Client: The target is a bacterial toxin, possibly a single domain of it.

Target sequence: MASYKLSSAAESDLKRIWFRGLDEFGETQADAYYYRFIERFEQLAEQPYIAPAVDDIRQGYRRAVCGVDNIYYRIHGDSIKIMRVLGRQDAQLNL

Starting antibody Fv: VH: EVQLVESGGGLVQPGGSLRLSCAASGFTSSFFYDHWVRQAPGKGLEWVAVIDTDDGDVAYADSVKGRFTISADTSKNTAYLQMNSLRAEDTAVYYCARADLRLLGSLAYWGQGTLVTVSS VL: DIQMTQSPSSLSASVGDRVTITCRASQDISYFLAWYQQKPGKAPKLLIYSGKKRGSGVPSRFSGSGSGTDFTLTISSLQPEDFATYYCQQNRDRPSTFGQGTKVEIK

Predicted starting complex, target first:
Amino acid sequence: MASYKLSSAAESDLKRIWFRGLDEFGETQADAYYYRFIERFEQLAEQPYIAPAVDDIRQGYRRAVCGVDNIYYRIHGDSIKIMRVLGRQDAQLNL
Amino acid sequence: EVQLVESGGGLVQPGGSLRLSCAASGFTSSFFYDHWVRQAPGKGLEWVAVIDTDDGDVAYADSVKGRFTISADTSKNTAYLQMNSLRAEDTAVYYCARADLRLLGSLAYWGQGTLVTVSS
Amino acid sequence: DIQMTQSPSSLSASVGDRVTITCRASQDISYFLAWYQQKPGKAPKLLIYSGKKRGSGVPSRFSGSGSGTDFTLTISSLQPEDFATYYCQQNRDRPSTFGQGTKVEIK
């Protein structure tokens, strides 16, 4: 069965996104957006090559979209690792 | 369905070493982080360590820094806690636990614990 | 590190009582707080996550409230199986930390 893990940085990214969503839209919408990422991670684990490689940004990474953010991940054998979850500005600062 | 099983506890002299294992089974996704939490006899829960081996990110409680090392072997679905320079105050039941990302990283799964006794 | 302080350390209550336990964080942890129940000789069990959401199979008499630094666990009508020790835990930052615990005993 395909599986995924989050890096420490990706976990922090998700928490930051949840805090931001809470502040801007309230708890219900923050939770909904958070769980979209969980569902998207599961989809990517089942089909790791569906998102394009972005070796020009970071060697070995692939980039998938979720809402207004990008999921950056690597493929590790039968699983994937979610490396970062960043908006456009955050990617410019943190990759 | 899911299970965490600790092993490796026992009696050890002060200054000695011991290695605990936490074997996981039945988990269908890998968005879990492995934690160690201990409880001295008659006392509360004390968080000990967490690991993300792929980033080299680990974190420790101040009480164990420099003495304990957490590691994992993903091919065996097993986390480890190497305990060195053990002291009497390290006597506790040691639980492994997995944080569940769907529950905002709370410790949803716990083993039954393994007893470590540090005594002369 | 974020320190978690529970109050009270223990309390005595009768079946049917409303019980309130508080937890204070040394820094803003938003909603990244969980509550655990532990009975003697057993591993802890998750009760509440995100400050107020019940874990799987947790009875509705358990509720959590609060955000930021001040959180409350309430048992609306204490049952015989609720006599246990309760712990809060923050998981906003590493290292994650627990409160000291609150023992709920039969009066």

Consultant: All structures and binding effects here are computed estimates, untested by experiment.

Client: Numbering each chain sequentially, with H: for heavy, L: for light and no prefix for the target, what does L:Y49F do?

Consultant: It is predicted to be harmless, and the parent sequence stays. This framework position loses a hydroxyl, but neither version docks convincingly, so there are no contacts to interpret.

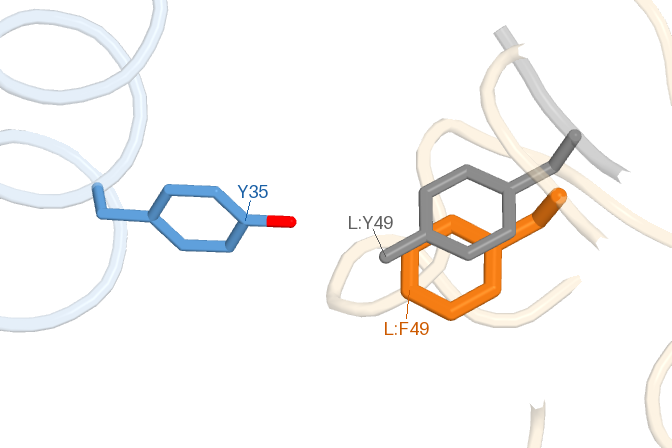
L:Y49F near Y35, with the old side chain gray, the new one orange and the target blue. Dashes in these pictures mark polar contacts in a single prediction; the text counts only contacts that most of the models share.

Client: And H:D55E?

Consultant: Predicted affinity rises, making this the parent sequence. A credible pose appears, yet the longer acid in CDR-H2 makes no consistent target contact, leaving the gain unexplained.

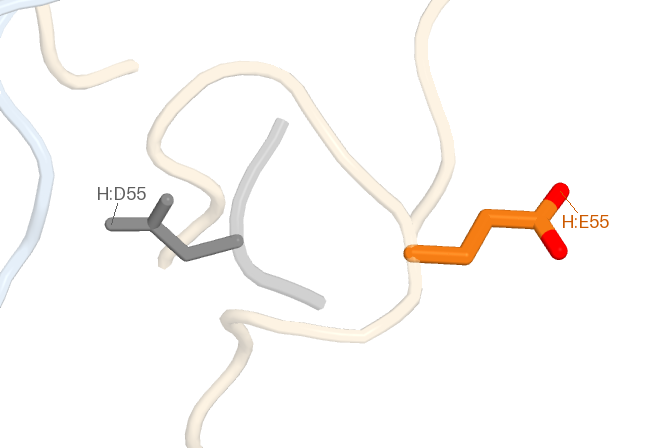
H:D55E, with the old binder overlaid on the new pose and no target residue close enough to draw.

Client: What about H:L104F in CDR-H3?

Consultant: It is predicted to be helpful and is kept. Both side chains lie against W18 and Y34, but a ring probably suits these aromatic neighbors better. The gain comes despite H:Y33 losing a hydrogen bond to the S7 backbone.

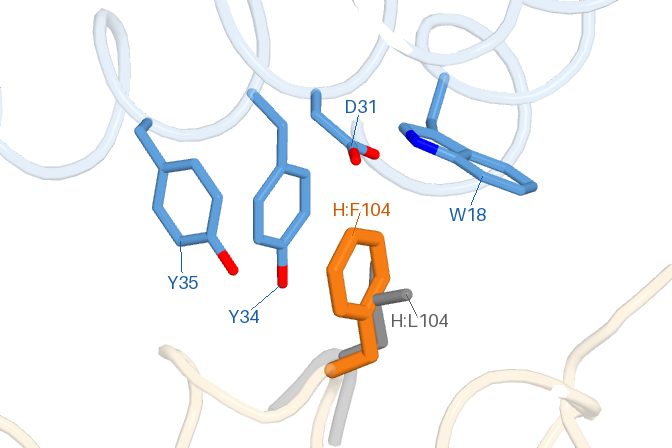
H:L104F among W18, D31, Y34 and Y35.

Client: And H:F104E at the same position?

Consultant: Predicted affinity falls sharply, so phenylalanine stays. The model no longer settles on a pose, plausibly because a charge replaces the ring that covered W18 and Y34.

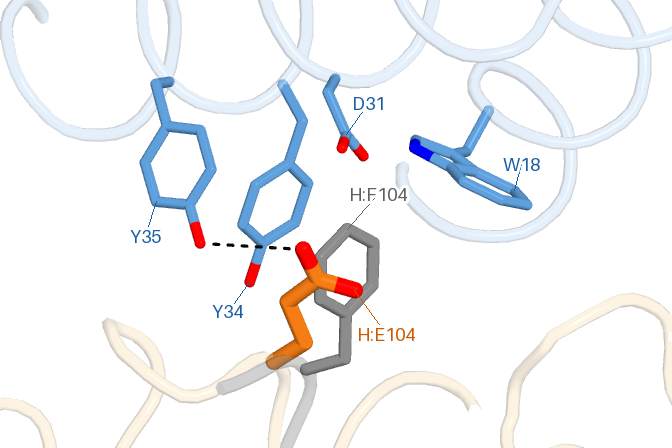
H:F104E with W18, D31, Y34 and Y35.

Client: How does H:F104N/L:R94F fare?

Consultant: The pair is predicted to be very harmful and is dropped. Reliable docking is lost. Asparagine removes the ring from W18 and Y34, while L:R94 had only grazed S8 and E11. I suspect H:F104N, given the glutamate result, but neither mutation is isolated.

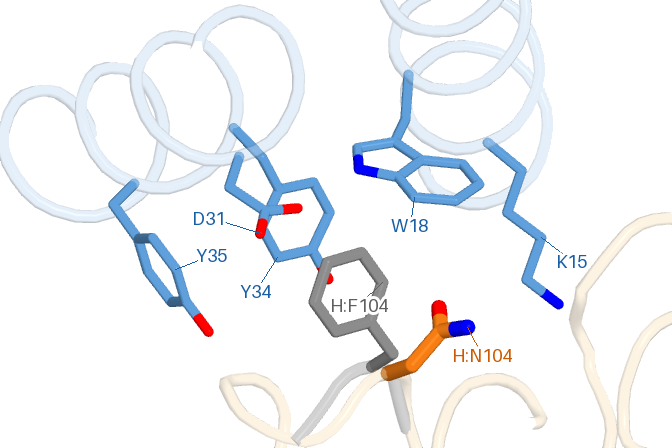
H:F104N overlaid on the earlier pose, with K15, W18, D31, Y34 and Y35.

Client: What does L:K52S do?

Consultant: Predicted affinity holds steady, and the parent sequence is unchanged. The CDR-L2 lysine forms a salt bridge with E27, which serine hardly reaches. That bridge appears dispensable.

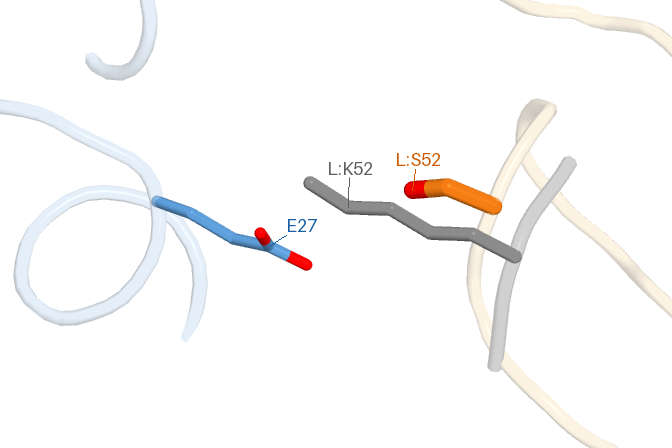
L:K52S beside E27.

Client: And L:S30R in CDR-L1?

Consultant: Predicted affinity falls, so it is set aside. Arginine rests against F19, which serine only brushes. The added contact doesn't explain the loss, though a charge may be unwelcome there.

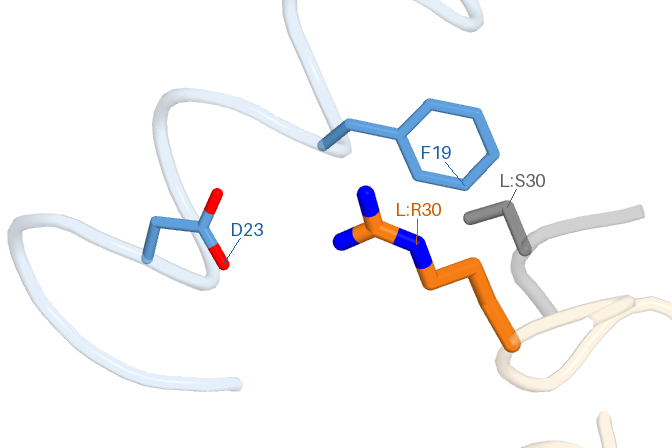
L:S30R near F19 and D23.

Client: What happens with H:D54L/L:F32W/L:Y49V?

Consultant: This mutant is predicted to be very harmful and is discarded. H:L54 touches K5, H76 and K81 but loses the aspartate's salt bridge to K5. L:W32 extends from K15 to W18 and Y34, and L:V49 gives up a faint contact with Y35. The lost bridge is one possible cause.

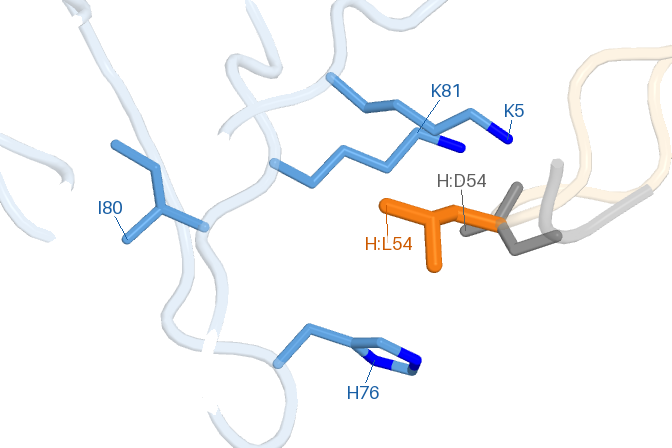
H:D54L with K5, H76, I80 and K81, the old binder overlaid on the new pose.

Client: And L:F32W alone?

Consultant: It is predicted to be harmless, without displacing the parent sequence. The larger ring keeps K15 and adds W18, F19 and Y34. Other residues gain packing too, but H:S30 leaves Y4 and L:K53 loses a salt bridge to E27, perhaps canceling the benefit. The preceding loss therefore points to H:D54L, L:Y49V or the combination.

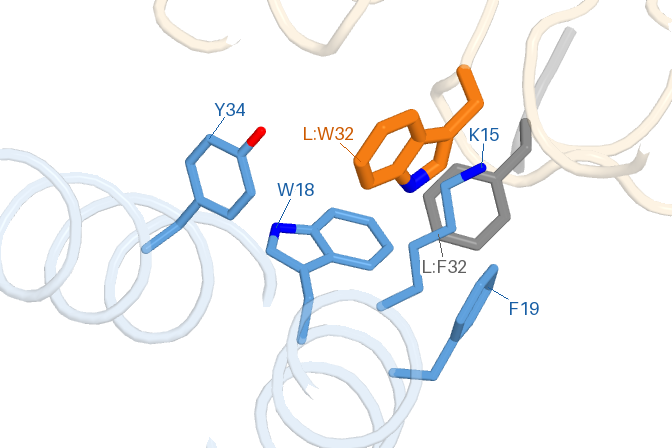
L:F32W with K15, W18, F19 and Y34.

Client: What about H:S29Y/L:S30Y/L:Y31R?

Consultant: Predicted affinity rises, and all three enter the parent sequence. L:Y30 lies against F19, where a neutral ring may fit better than arginine did. L:R31 keeps the old tyrosine's contact with W18 but releases F19 and L22. L:F32 gains W18, while H:S30 loses Y4. Neither H:S29 nor H:Y29 engages the target consistently. No single mutation can take the credit.

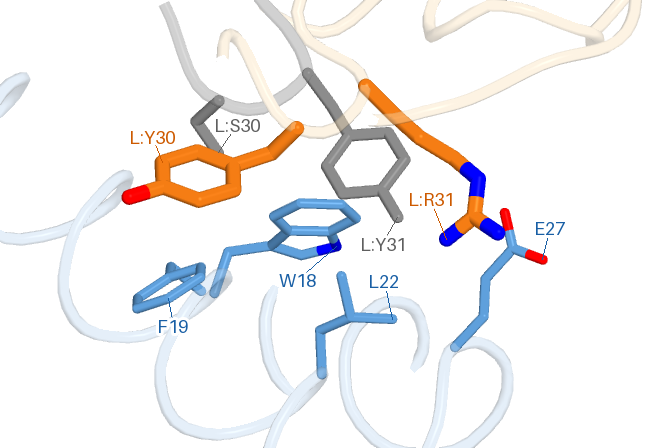
L:Y31R and L:S30Y with W18, F19, L22 and E27.

Client: And H:D52E/H:L101K/L:Y30I?

Consultant: Predicted affinity falls steeply, and the mutant is rejected. No dependable pose remains. In the parent sequence, H:D52 forms a salt bridge with K81, L:Y30 covers F19, and H:L101 nestles among L6, Y34 and I38. A lysine in that hydrophobic pocket could be costly, though the other mutations may contribute.

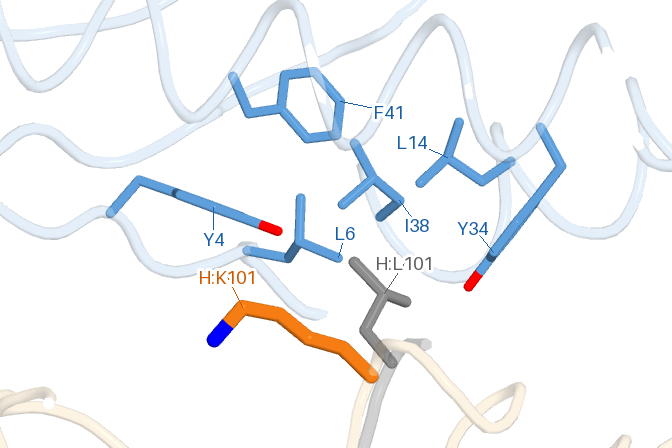
H:L101K with Y4, L6, L14, Y34, I38 and F41.

Client: How about H:D52N/H:L101Q?

Consultant: This pair is predicted to be very harmful and is not kept. H:N52 loses the K81 bridge and only skims K5, L6 and S7. H:Q101 retains the backbone hydrogen bond to Y34 but loses leucine's packing. A new bridge from L:R31 to D31 does not compensate. Both mutants alter H:D52 and H:L101 together, so their roles remain entangled.

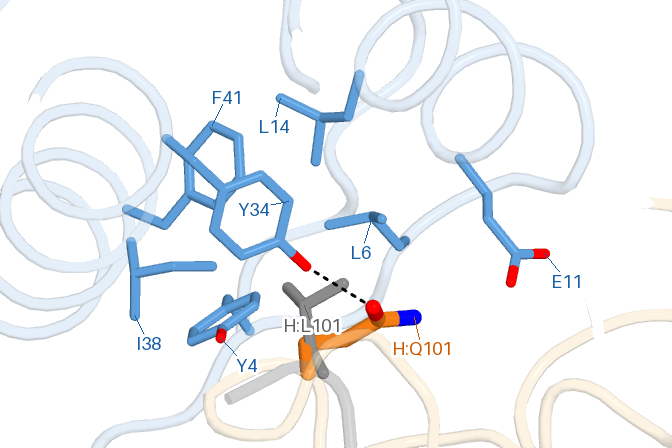
H:L101Q with Y4, L6, E11, L14, Y34, I38 and F41.

Client: What does H:Y29E/H:Y33K/H:F104Q do?

Consultant: Predicted affinity falls a long way, so the parent sequence stands. The pose becomes uncertain. H:Y29 had no stable contact to lose, but H:Y33 hydrogen-bonded to the L6 and S7 backbone and leaned on E11, while H:F104 met W18, Y34 and Y35. Removing either of those rings could account for the drop.

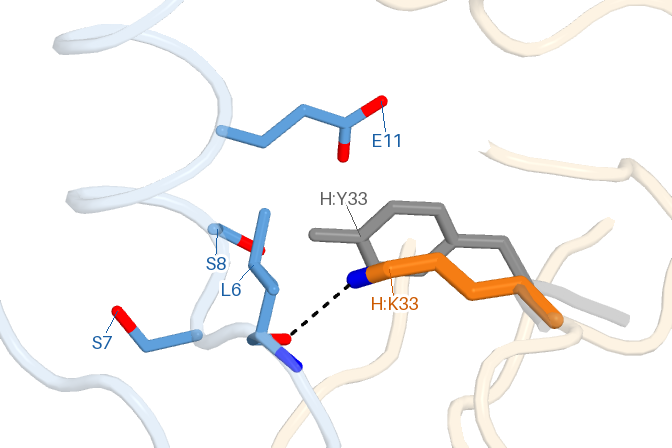
H:Y33K with L6, S7, S8 and E11.

Client: And H:T53P in CDR-H2?

Consultant: It is predicted to be harmful, so threonine stays. Proline largely loses threonine's contact with K5, although H:D54 gains packing against K81. It also lacks the hydroxyl and may constrain the loop unfavorably.

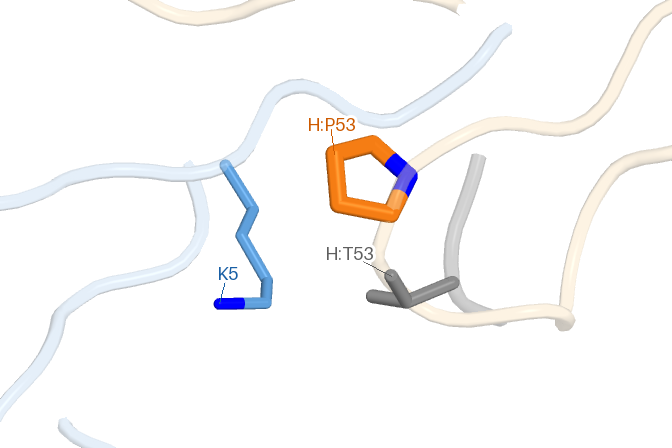
H:T53P beside K5.

Client: What about H:R102K/L:Y30S/L:Y49S?

Consultant: Predicted affinity falls heavily, and none is retained. H:K102 preserves arginine's backbone hydrogen bond to Y35, its packing against I38 and its salt bridge with E42. L:S30 still meets F19, and L:S49 loses only a marginal touch on Y35. These small contact changes don't explain so large a loss.

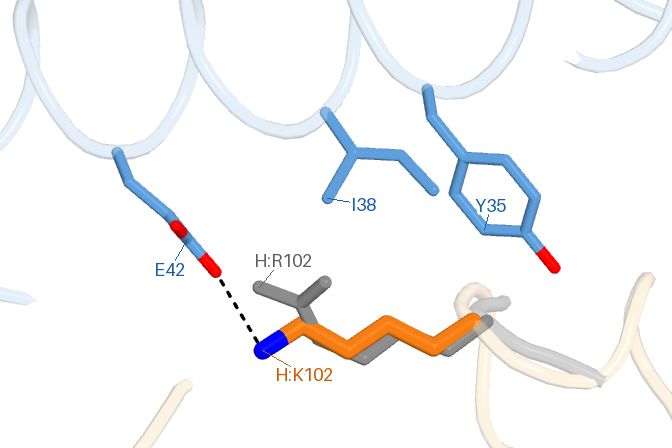
H:R102K with Y35, I38 and E42.

Client: And L:F32L/L:K53Y?

Consultant: Together they are predicted to be helpful, and both are kept. L:L32 holds K15 and W18 and adds F19, while L:Y53 replaces a salt bridge to D31 with a hydrogen bond. L:R31 now bridges to D31, L:Y30 reaches L22, and H:T28 meets M1. The light chain may fit the helical surface better, though neither mutation is isolated.

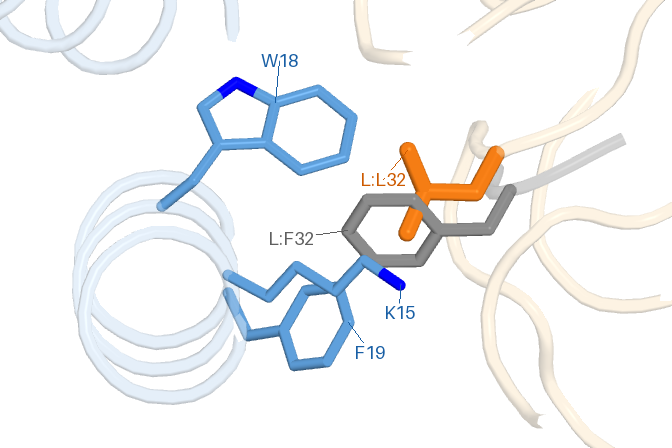
L:F32L with K15, W18 and F19.

Client: Which design comes out best overall?

Consultant: That mutant, which carries H:S29Y/H:D55E/H:L104F/L:S30Y/L:Y31R/L:F32L/L:K53Y. Its predicted binding is far better than the starting design's, and its interface is modeled with confidence.

Final sequence: VH: EVQLVESGGGLVQPGGSLRLSCAASGFTYSFFYDHWVRQAPGKGLEWVAVIDTDEGDVAYADSVKGRFTISADTSKNTAYLQMNSLRAEDTAVYYCARADLRLFGSLAYWGQGTLVTVSS VL: DIQMTQSPSSLSASVGDRVTITCRASQDIYRLLAWYQQKPGKAPKLLIYSGKYRGSGVPSRFSGSGSGTDFTLTISSLQPEDFATYYCQQNRDRPSTFGQGTKVEIK

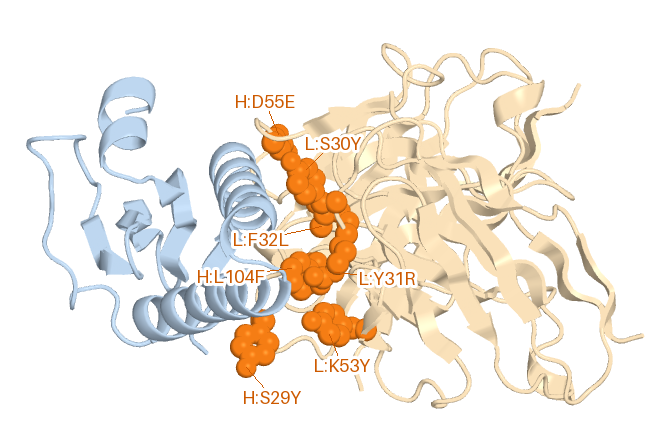
The final complex, with the target pale blue, the binder pale orange and side chains that differ from the start as orange spheres.

Client: What does this target want from a binder?

Consultant: The predictions favor a hydrophobic center supplied by CDR-H3. The clearest case is an aromatic ring at H:104 against W18, Y34 and Y35. Leucine at H:101 fills the pocket of Y4, L6, L14, Y34, I38 and F41. Beside these, the best design covers F19 with L:Y30 and L:L32, the latter also meeting K15 and W18.

Around that center, they favor complementary charges: H:R102 with E42, L:R31 with E27 and D31, and L:R94 with E11. Hydrogen bonds link H:Y33 to E11, H:T53 to K5, H:D57 to S8 and L:Y53 to D31. These are seen in the model, but most are not individually shown to matter, and the L:K52 bridge appears expendable.

They disfavor glutamate at H:104, proline at H:53 and arginine at L:30. On evidence from combined mutations only, they also discourage other polar side chains at H:104, polar ones at H:101, and replacing H:Y33, H:D52 or H:D54. Extra contact alone, as with L:F32W, need not raise predicted affinity.